# Mutating a minibinder against BamE

The target is outer membrane protein assembly factor BamE from Diaphorobacter.

Target sequence: MTTRTAGRSWPVSLRTVAATLLLGAALTGCAHFSAPEPGASTAQVQSHMGAPLNVSTLPEGGQRWLYSTLPMGREVYHANFDAAGRLTSFNQVLDFLHLSRFPVGSTRHQVLDFFGPPYEITEVASFRGKVWTYRFMDDMNLRRLGHIHIGLDDRVAKVMFTDEPTADDFRAF

Starting binder, the first baseline: SKWEEIYKKLEELAKKYGVNPFTIQQGFSAYYVFKINDEDDDDDYWLDMYKNLSSKEKKALKELLDYYFRKFVQ

Modelled complex:
């Protein structure tokens, strides 16, 4: 059993639980929980967090559990377990880094398996296919949209980013 | 906003039934993708998630969905 501390992840998670600093009710849709500790069993994680949205098999025989706060919130978590059913990592993956580096050519199923359900699915005149829009908080705590463009071949063509509009922004036009 | 109202209702129902609000949020997320993406393989998210809910969790989620449909989906 490796005794790897999750110190960097924990401080960031506790720091972002700064609900005392947030005025927007959208962040109240994020789960108020302590991230589970490395080495936790699947039973311990399920007792703490409930049933996952999806379970995927990892290459070495482990599992990846997916948790999403969308559409109400702006976070997606991966709980990764080894083949013995012990938690090895717990990561928030809905951010600029993971969205911007998501491989072009990935299938729609790979998007769904990694990020879970999007906030919105739309079609736009400038693109033949569907646009899967995820809303998230960037590193500066600004509300952003990640637009995964999925072509007619059912594969990611590109990922684009915009600021999340507010009601006042809509009136400006 | 509607999401703030829906989340407040979610917290209320989770307290009413004594269930974890995060689990109800997962159930709503699974159902929401089924609603906005009418493809057969997305049914697996809803069906698998729903099967794993307790009876109290199912009640909370069903009441939340009823609230959502009545108030925000015509």
């Amino acid at each position: 059993m490796t005794t790897r501390t999750a110190g960097r992840s924990w401080p960031v998670s506790l720091r972002t639980v700064a609900a005392t600093l947030l005025l927007g009710a959208a962040l109240t849709g994020c789960a108020h929980f302590s991230a589970p500790e490395p080495g936790a069993s699947t039973a311990q994680v399920q007792s703490h967090m409930g049933a996952p949205l999806n379970v995927s098999t990892l290459p070495e025989g482990g599992q990846r559990w997916l948790y999403s706060t969308l559409p109400m919130g702006r976070e997606v978590y991966h709980a990764n377990f080894d083949a013995a059913g012990r938690l090895t990592s717990f990561n928030q993956v809905l951010d600029f880094l993971h969205l911007s580096r998501f491989p072009v050519g990935s299938t729609r199923h790979q998007v769904l398996d990694f990020f879970g359900p999007p906030y919105e699915i739309t079609e736009v005149a400038s693109f033949r296919g569907k646009v899967w829009t995820y809303r998230f908080m960037d590193d500066m705590n600004l509300r952003r949209l990640g637009h995964i463009h999925i072509g007619l071949d059912d594969r990611v063509a590109k990922v684009m980013f915009t600021d999340e509009p507010t009601a006042d922004d809509f009136r400006a036009f | 906003s509607k999401w703030e109202e829906i989340y407040k209702k979610l917290e209320e129902l989770a307290k009413k039934y004594g269930v974890n609000p995060f689990t109800i949020q997962q159930g709503f997320s699974a159902y929401y993708v089924f609603k906005i993406n009418d493809e057969d393989d997305d049914d697996d998210y809803w069906l698998d998630m729903y099967k794993n809910l307790s009876s109290k969790e199912k009640k909370a989620l069903k009441e939340l969905l009823d609230y959502y449909f009545r108030k925000f989906v015509q």

All structures and binding effects here are computed, not measured.

## 1. F22V and T23Y

Q: In the model, do F22V and T23Y together tighten or loosen the complex?

A: They loosen it greatly. In binder helix 2, F22 lies against target F33, M49 and Y67, whereas the smaller valine only grazes M49. Binder T23 skims target M49, G50 and A51, and the bulky tyrosine settles against G50. Lost hydrophobic packing and crowding may both contribute, but their shares cannot be separated.

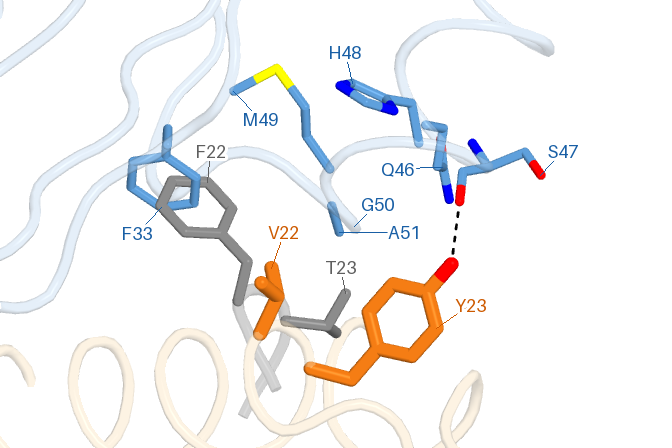
F22V and T23Y near target F33, M49 and G50, with old side chains gray, new ones orange and target residues blue. Only one of the repeated predictions is pictured each time, with dashes for its possible hydrogen bonds; the text goes by what most predictions agree on, which may be fewer bonds.

## 2. Q26N

Q: Does the Q26N mutant gain or lose predicted affinity?

A: Neither, so the baseline stays. In helix 2, Q26 rests on target Y67 and S68 and hydrogen-bonds to the S68 backbone. With the shorter asparagine, the binder shifts, keeps that bond, adds another to the target A51 backbone and meets L53 and Y67. The rearrangement may compensate for the reduced reach.

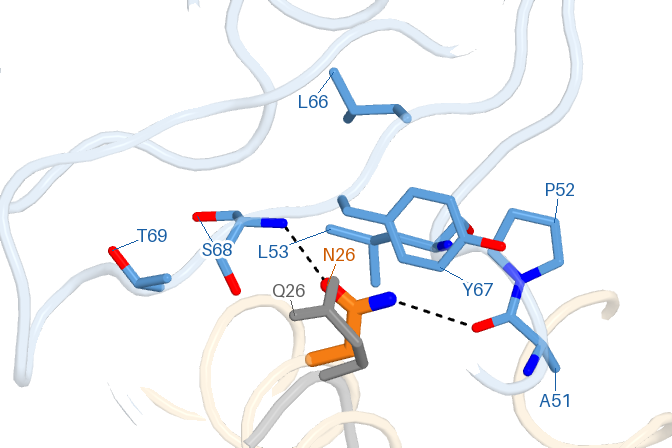
Q26N with target A51, L53, Y67 and S68.

## 3. D43Y and W46F

Q: True or false: D43Y with W46F would boost predicted affinity?

A: True, and this mutant becomes the baseline. Neither helix 3 position holds a lasting target contact before or after, although binder Y32 gains packing against target Y119. The benefit may be indirect, through how the helices settle, and neither mutation can be credited alone.

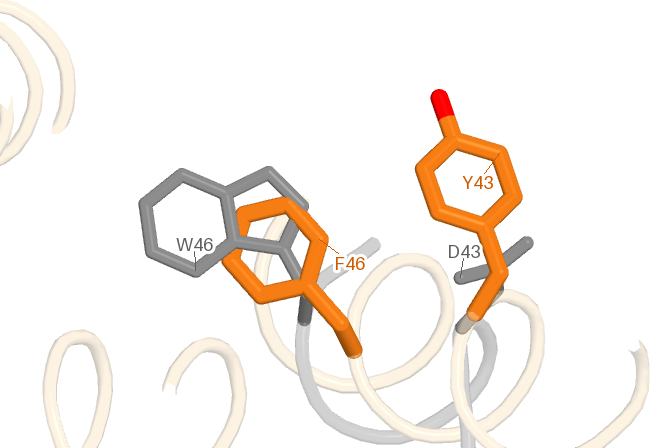
D43Y and W46F, with no target residue close enough to draw.

## 4. I36G

Q: Is I36G predicted to give a stronger binder, a weaker binder or no change?

A: Essentially no change, and I36 stays. Glycine removes this helix 2 residue's packing against target E120 and I121. Binder Y32 and E39 also lose their links to target Y119 and K130, while binder Y45 reaches target P117. The isoleucine's contacts appear dispensable.

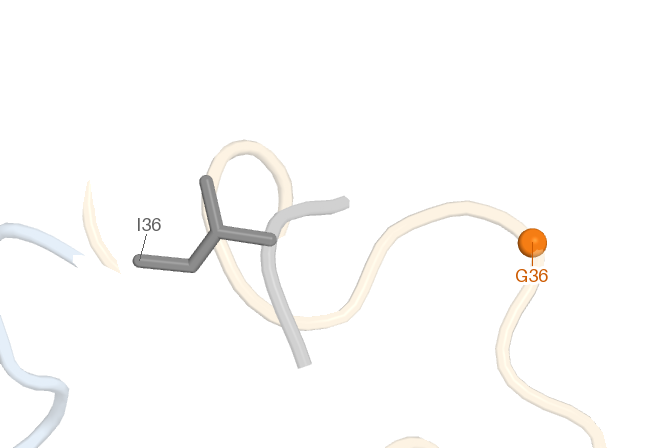
I36G, with the old binder laid onto the new pose and no target residue near enough to draw.

## 5. A30Y

Q: What would you expect from A30Y?

A: Expect much weaker binding. In helix 2, A30 just brushes target L53 and P117. Tyrosine presses against L53 and hydrogen-bonds to target N54, but binder M49 loses its own contact with L53. The ring probably crowds a space suited to a small residue, a cost the new bond does not repay.

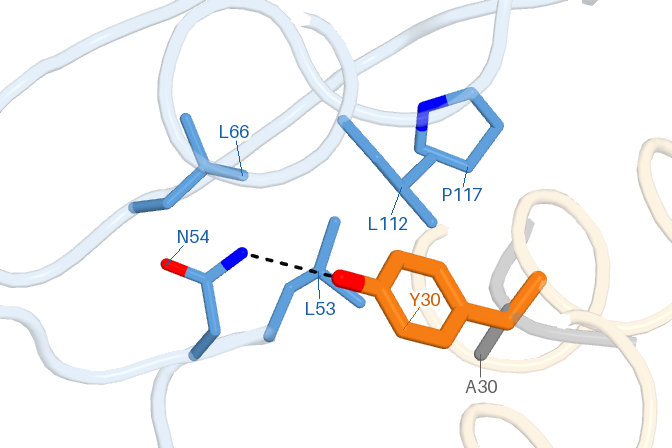
A30Y with target L53, N54 and P117.

## 6. N37E

Q: Does N37E damage the modelled interface?

A: No, predicted binding holds, and the baseline is unchanged. Both side chains reach target I121 from helix 2, but glutamate loses the hydrogen bond to target K130 and forms no salt bridge despite its opposite charge. That hydrogen bond seems to matter little.

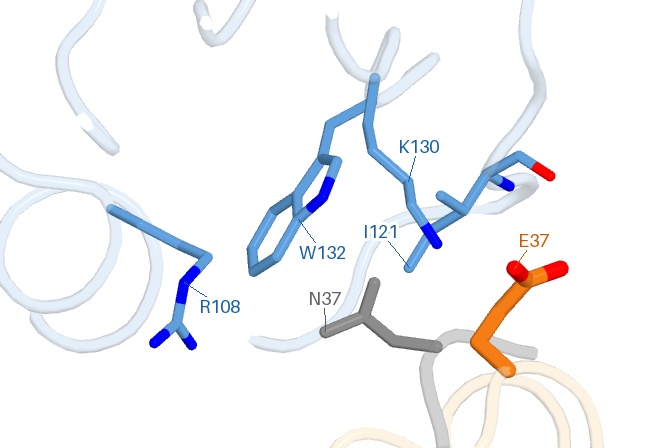
N37E with target R108, I121 and K130.

## 7. F22L

Q: Does F22L tighten or loosen the computed complex?

A: Neither, and F22 stays. Leucine keeps target F33 and Y67 but gives up target M49. Elsewhere, binder Q26 gains a bond to the target A51 backbone, while binder Y32 lets go of target Y119. A sufficiently long hydrophobic side chain apparently serves here without being aromatic.

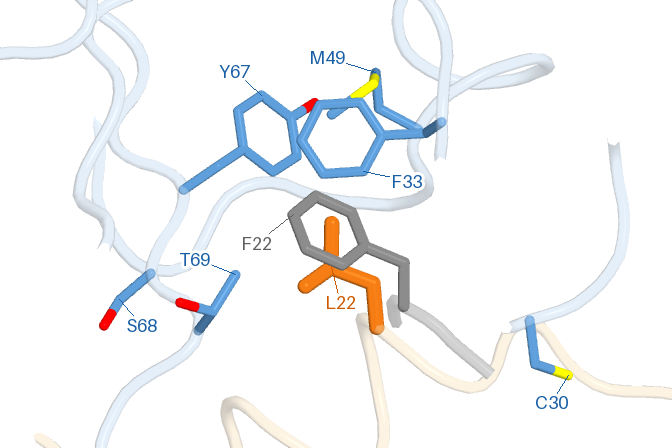
F22L with target F33, M49 and Y67.

## 8. M49E

Q: Does the binder gain or lose affinity with M49E?

A: It loses predicted affinity. Binder M49, in helix 3, leans on target L53, as does the glutamate. However, binder F22 loses target Y67, and binder Y32 loses target Y119. A charge is plausibly a poor partner for leucine, which cannot replace the water a carboxylate sheds.

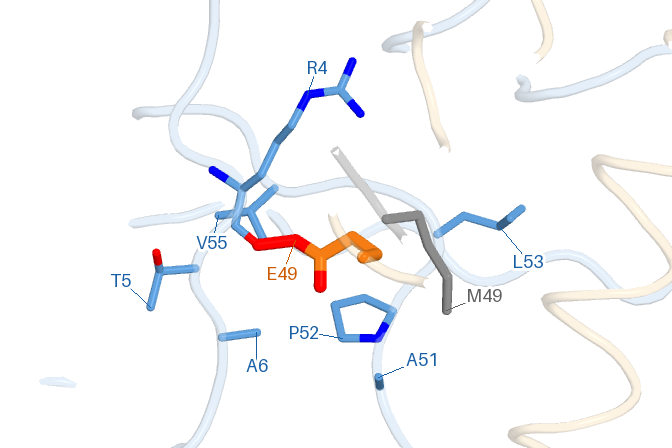
Binder M49E with target A51, P52 and L53.

## 9. E11R

Q: True or false: E11R would raise affinity?

A: False; predicted affinity stays level, and E11 remains. Neither residue engages the target consistently from this helix 1 site, which may be why reversing the charge is tolerated. Binder I6 slips off target M72 without evident cost.

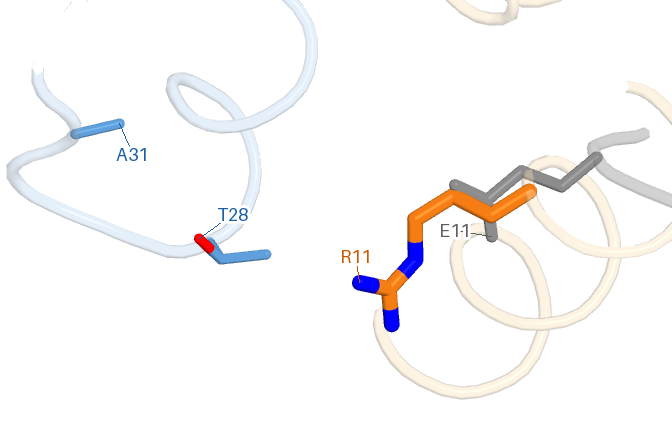
E11R with target T28 and A31.

## 10. I6L

Q: Where does I6L fall: stronger, weaker or unchanged?

A: About unchanged in the prediction, so it is not kept. Both isomers touch target M72 from helix 1, suggesting that either hydrophobic shape suffices. Binder E39 trades its salt bridge with target K130 for contact with R108, and binder D42 gains a hydrogen bond to target H109.

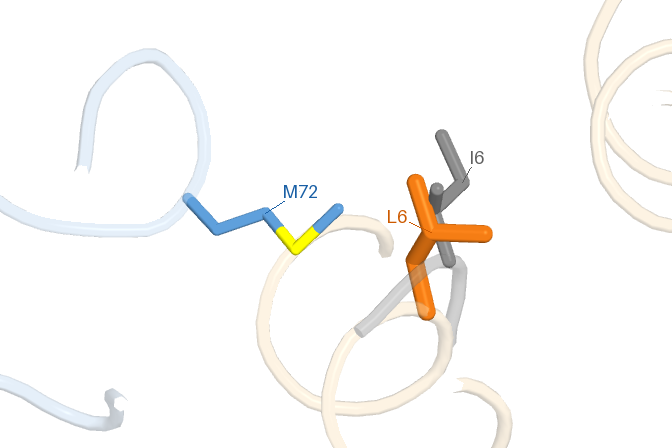
I6L with target M72.

## 11. T23V

Q: What should we expect if T23V is applied?

A: Expect weaker binding. Valine is about threonine's size and still skims target M49 and G50, though no longer A51. Losses elsewhere include binder Q26's packing against target S68 and binder Y45's against target L112. A hydroxyl may suit the target backbone here better than a methyl, although T23 shows no steady hydrogen bond in the baseline.

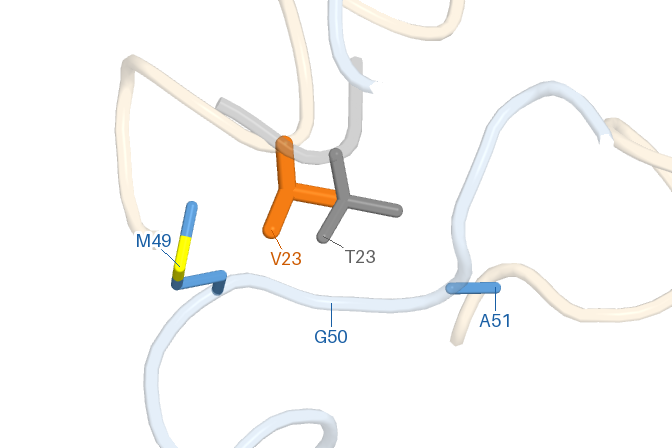
T23V with target M49, G50 and A51.

## 12. F22L and M49Q

Q: Do F22L and M49Q together harm the interface?

A: Yes, predicted binding suffers badly. The binder shifts, L22 retains only target F33, and binder Q49 meets target A51 instead of L53. Since F22L alone is tolerated, the likely cause is the polar replacement of methionine, either itself or in combination with the leucine.

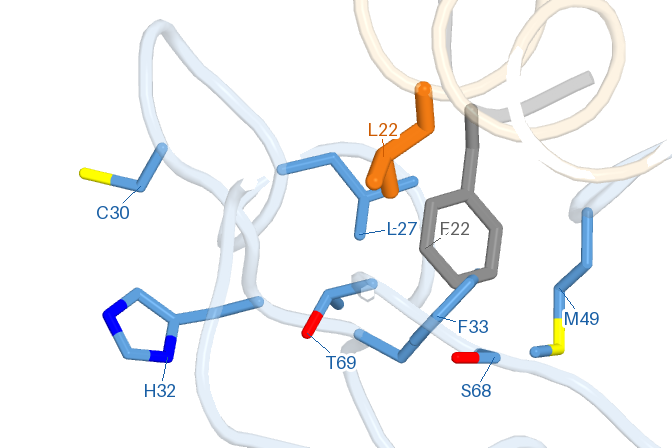
F22L in the double mutant, with target H32, F33 and M49.

## 13. D38G

Q: In the model, does D38G tighten or loosen the complex?

A: It tightens it and joins the baseline. This position, in the loop between binder helices 2 and 3, has no persistent target contact with either residue. Elsewhere contacts are only lost, including binder E39's salt bridge to target K130, so they do not explain the gain. Glycine may ease the turn.

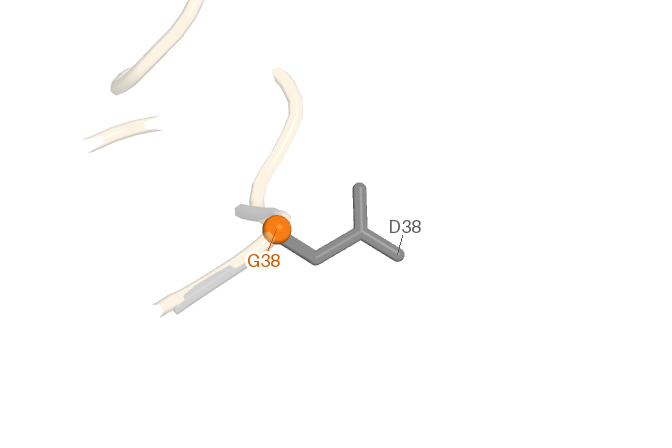
D38G, with no target residue within drawing range.

## 14. T23S

Q: Does T23S gain or lose affinity against the baseline?

A: Neither; predicted affinity is conserved, and T23 stays. Serine keeps the same light touch on target M49, G50 and A51. Alongside the valine and tyrosine mutants, this suggests a preference for a small side chain bearing a hydroxyl.

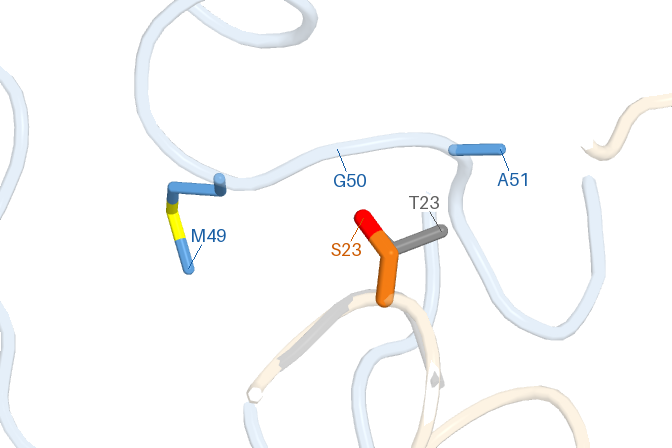
T23S with target M49, G50 and A51.

## 15. V33L

Q: True or false: V33L would boost affinity?

A: True, predicted affinity rises, and L33 is carried forward. Both residues sit against target L112 and P117 from helix 2. Binder Y45 now also reaches P117 and binder W3 hydrogen-bonds to target Y119, though some other contacts lapse. Leucine may fill this hydrophobic patch better, and it generally suits helices better than valine.

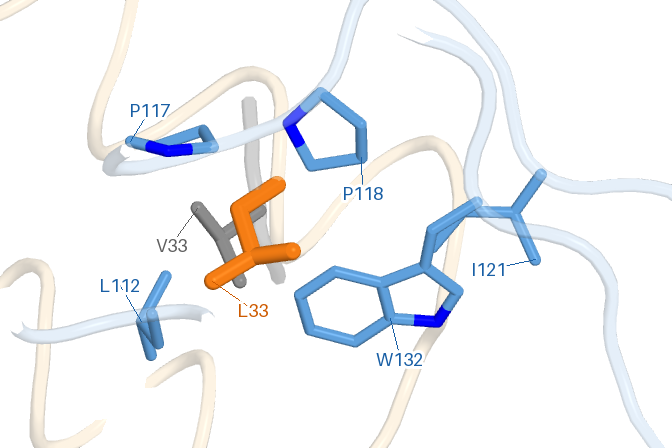
V33L with target L112, P117 and P118.

## 16. Y45F

Q: Does Y45F count as stronger, weaker or no change?

A: No real change is predicted, so Y45 stays. In helix 3, phenylalanine still covers target L53, N54 and L112, but loses P117 and the hydrogen bond to N54. The ring seems to matter more than its hydroxyl.

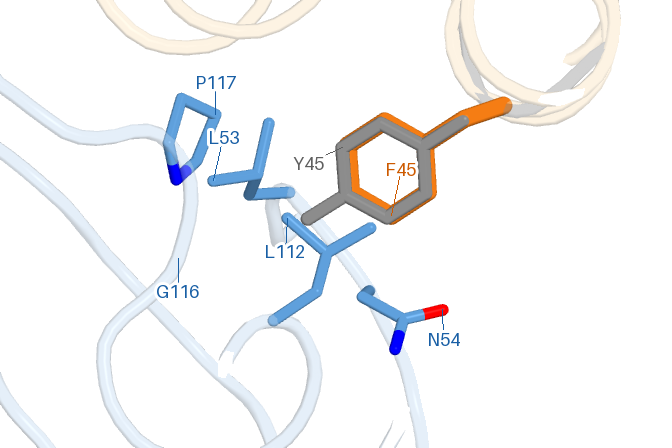
Y45F with target L53, N54, L112 and P117.

## 17. Q26S

Q: What would you expect of Q26S?

A: Expect weaker binding. Serine keeps the contact with target L53 and the bond to the S68 backbone, but loses packing against Y67 and S68. Binder W3 also loses its bond to target Y119. Because the tolerated asparagine still reaches Y67, serine is probably too short.

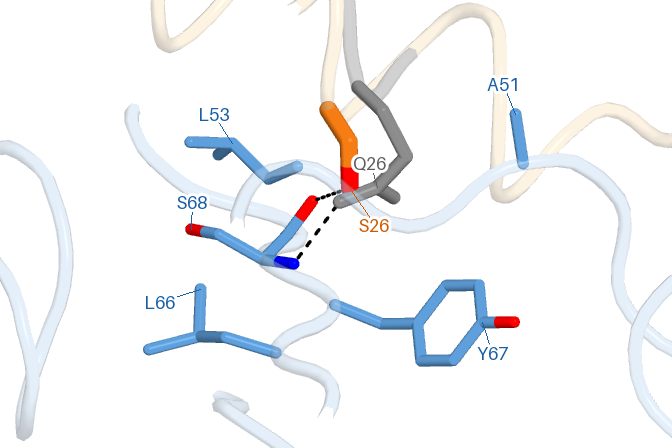
Q26S with target L53, Y67 and S68.

## What does this target want from a binder?

The best design carries D43Y, W46F, D38G and V33L, and is predicted to bind far better than the start.

Final sequence: SKWEEIYKKLEELAKKYGVNPFTIQQGFSAYYLFKINGEDDDYDYFLDMYKNLSSKEKKALKELLDYYFRKFVQ

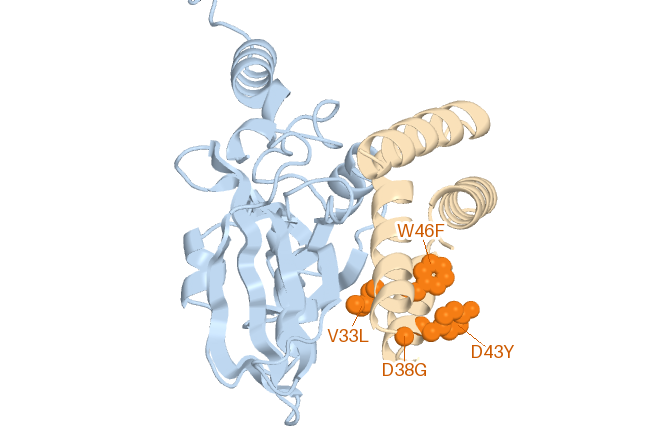
The final complex, with the target pale blue, the binder pale orange and side chains that differ from the start as orange spheres.

The predictions favor an interface centred on binder helix 2. It takes phenylalanine or leucine at 22 against target F33 and Y67, threonine or serine at 23, an amide at 26 reaching target Y67 and the S68 backbone, a small residue at 30, and leucine at 33 against target L112 and P117. In helix 3, they favor an aromatic ring at 45 and methionine at 49, both on target L53. Away from the interface, they prefer binder G38 and the Y43 and F46 pair.

In the model, binder W3, Y7, L10 and F28 also gather around target M72, while binder Q25 and S29 bond to the target backbone and binder D41 and D42 pair with target R108. No mutant tests these positions.

The predictions disfavor bulk at binder position 30, valine at 23, serine at 26 and glutamate at 49, as well as F22V with T23Y and F22L with M49Q.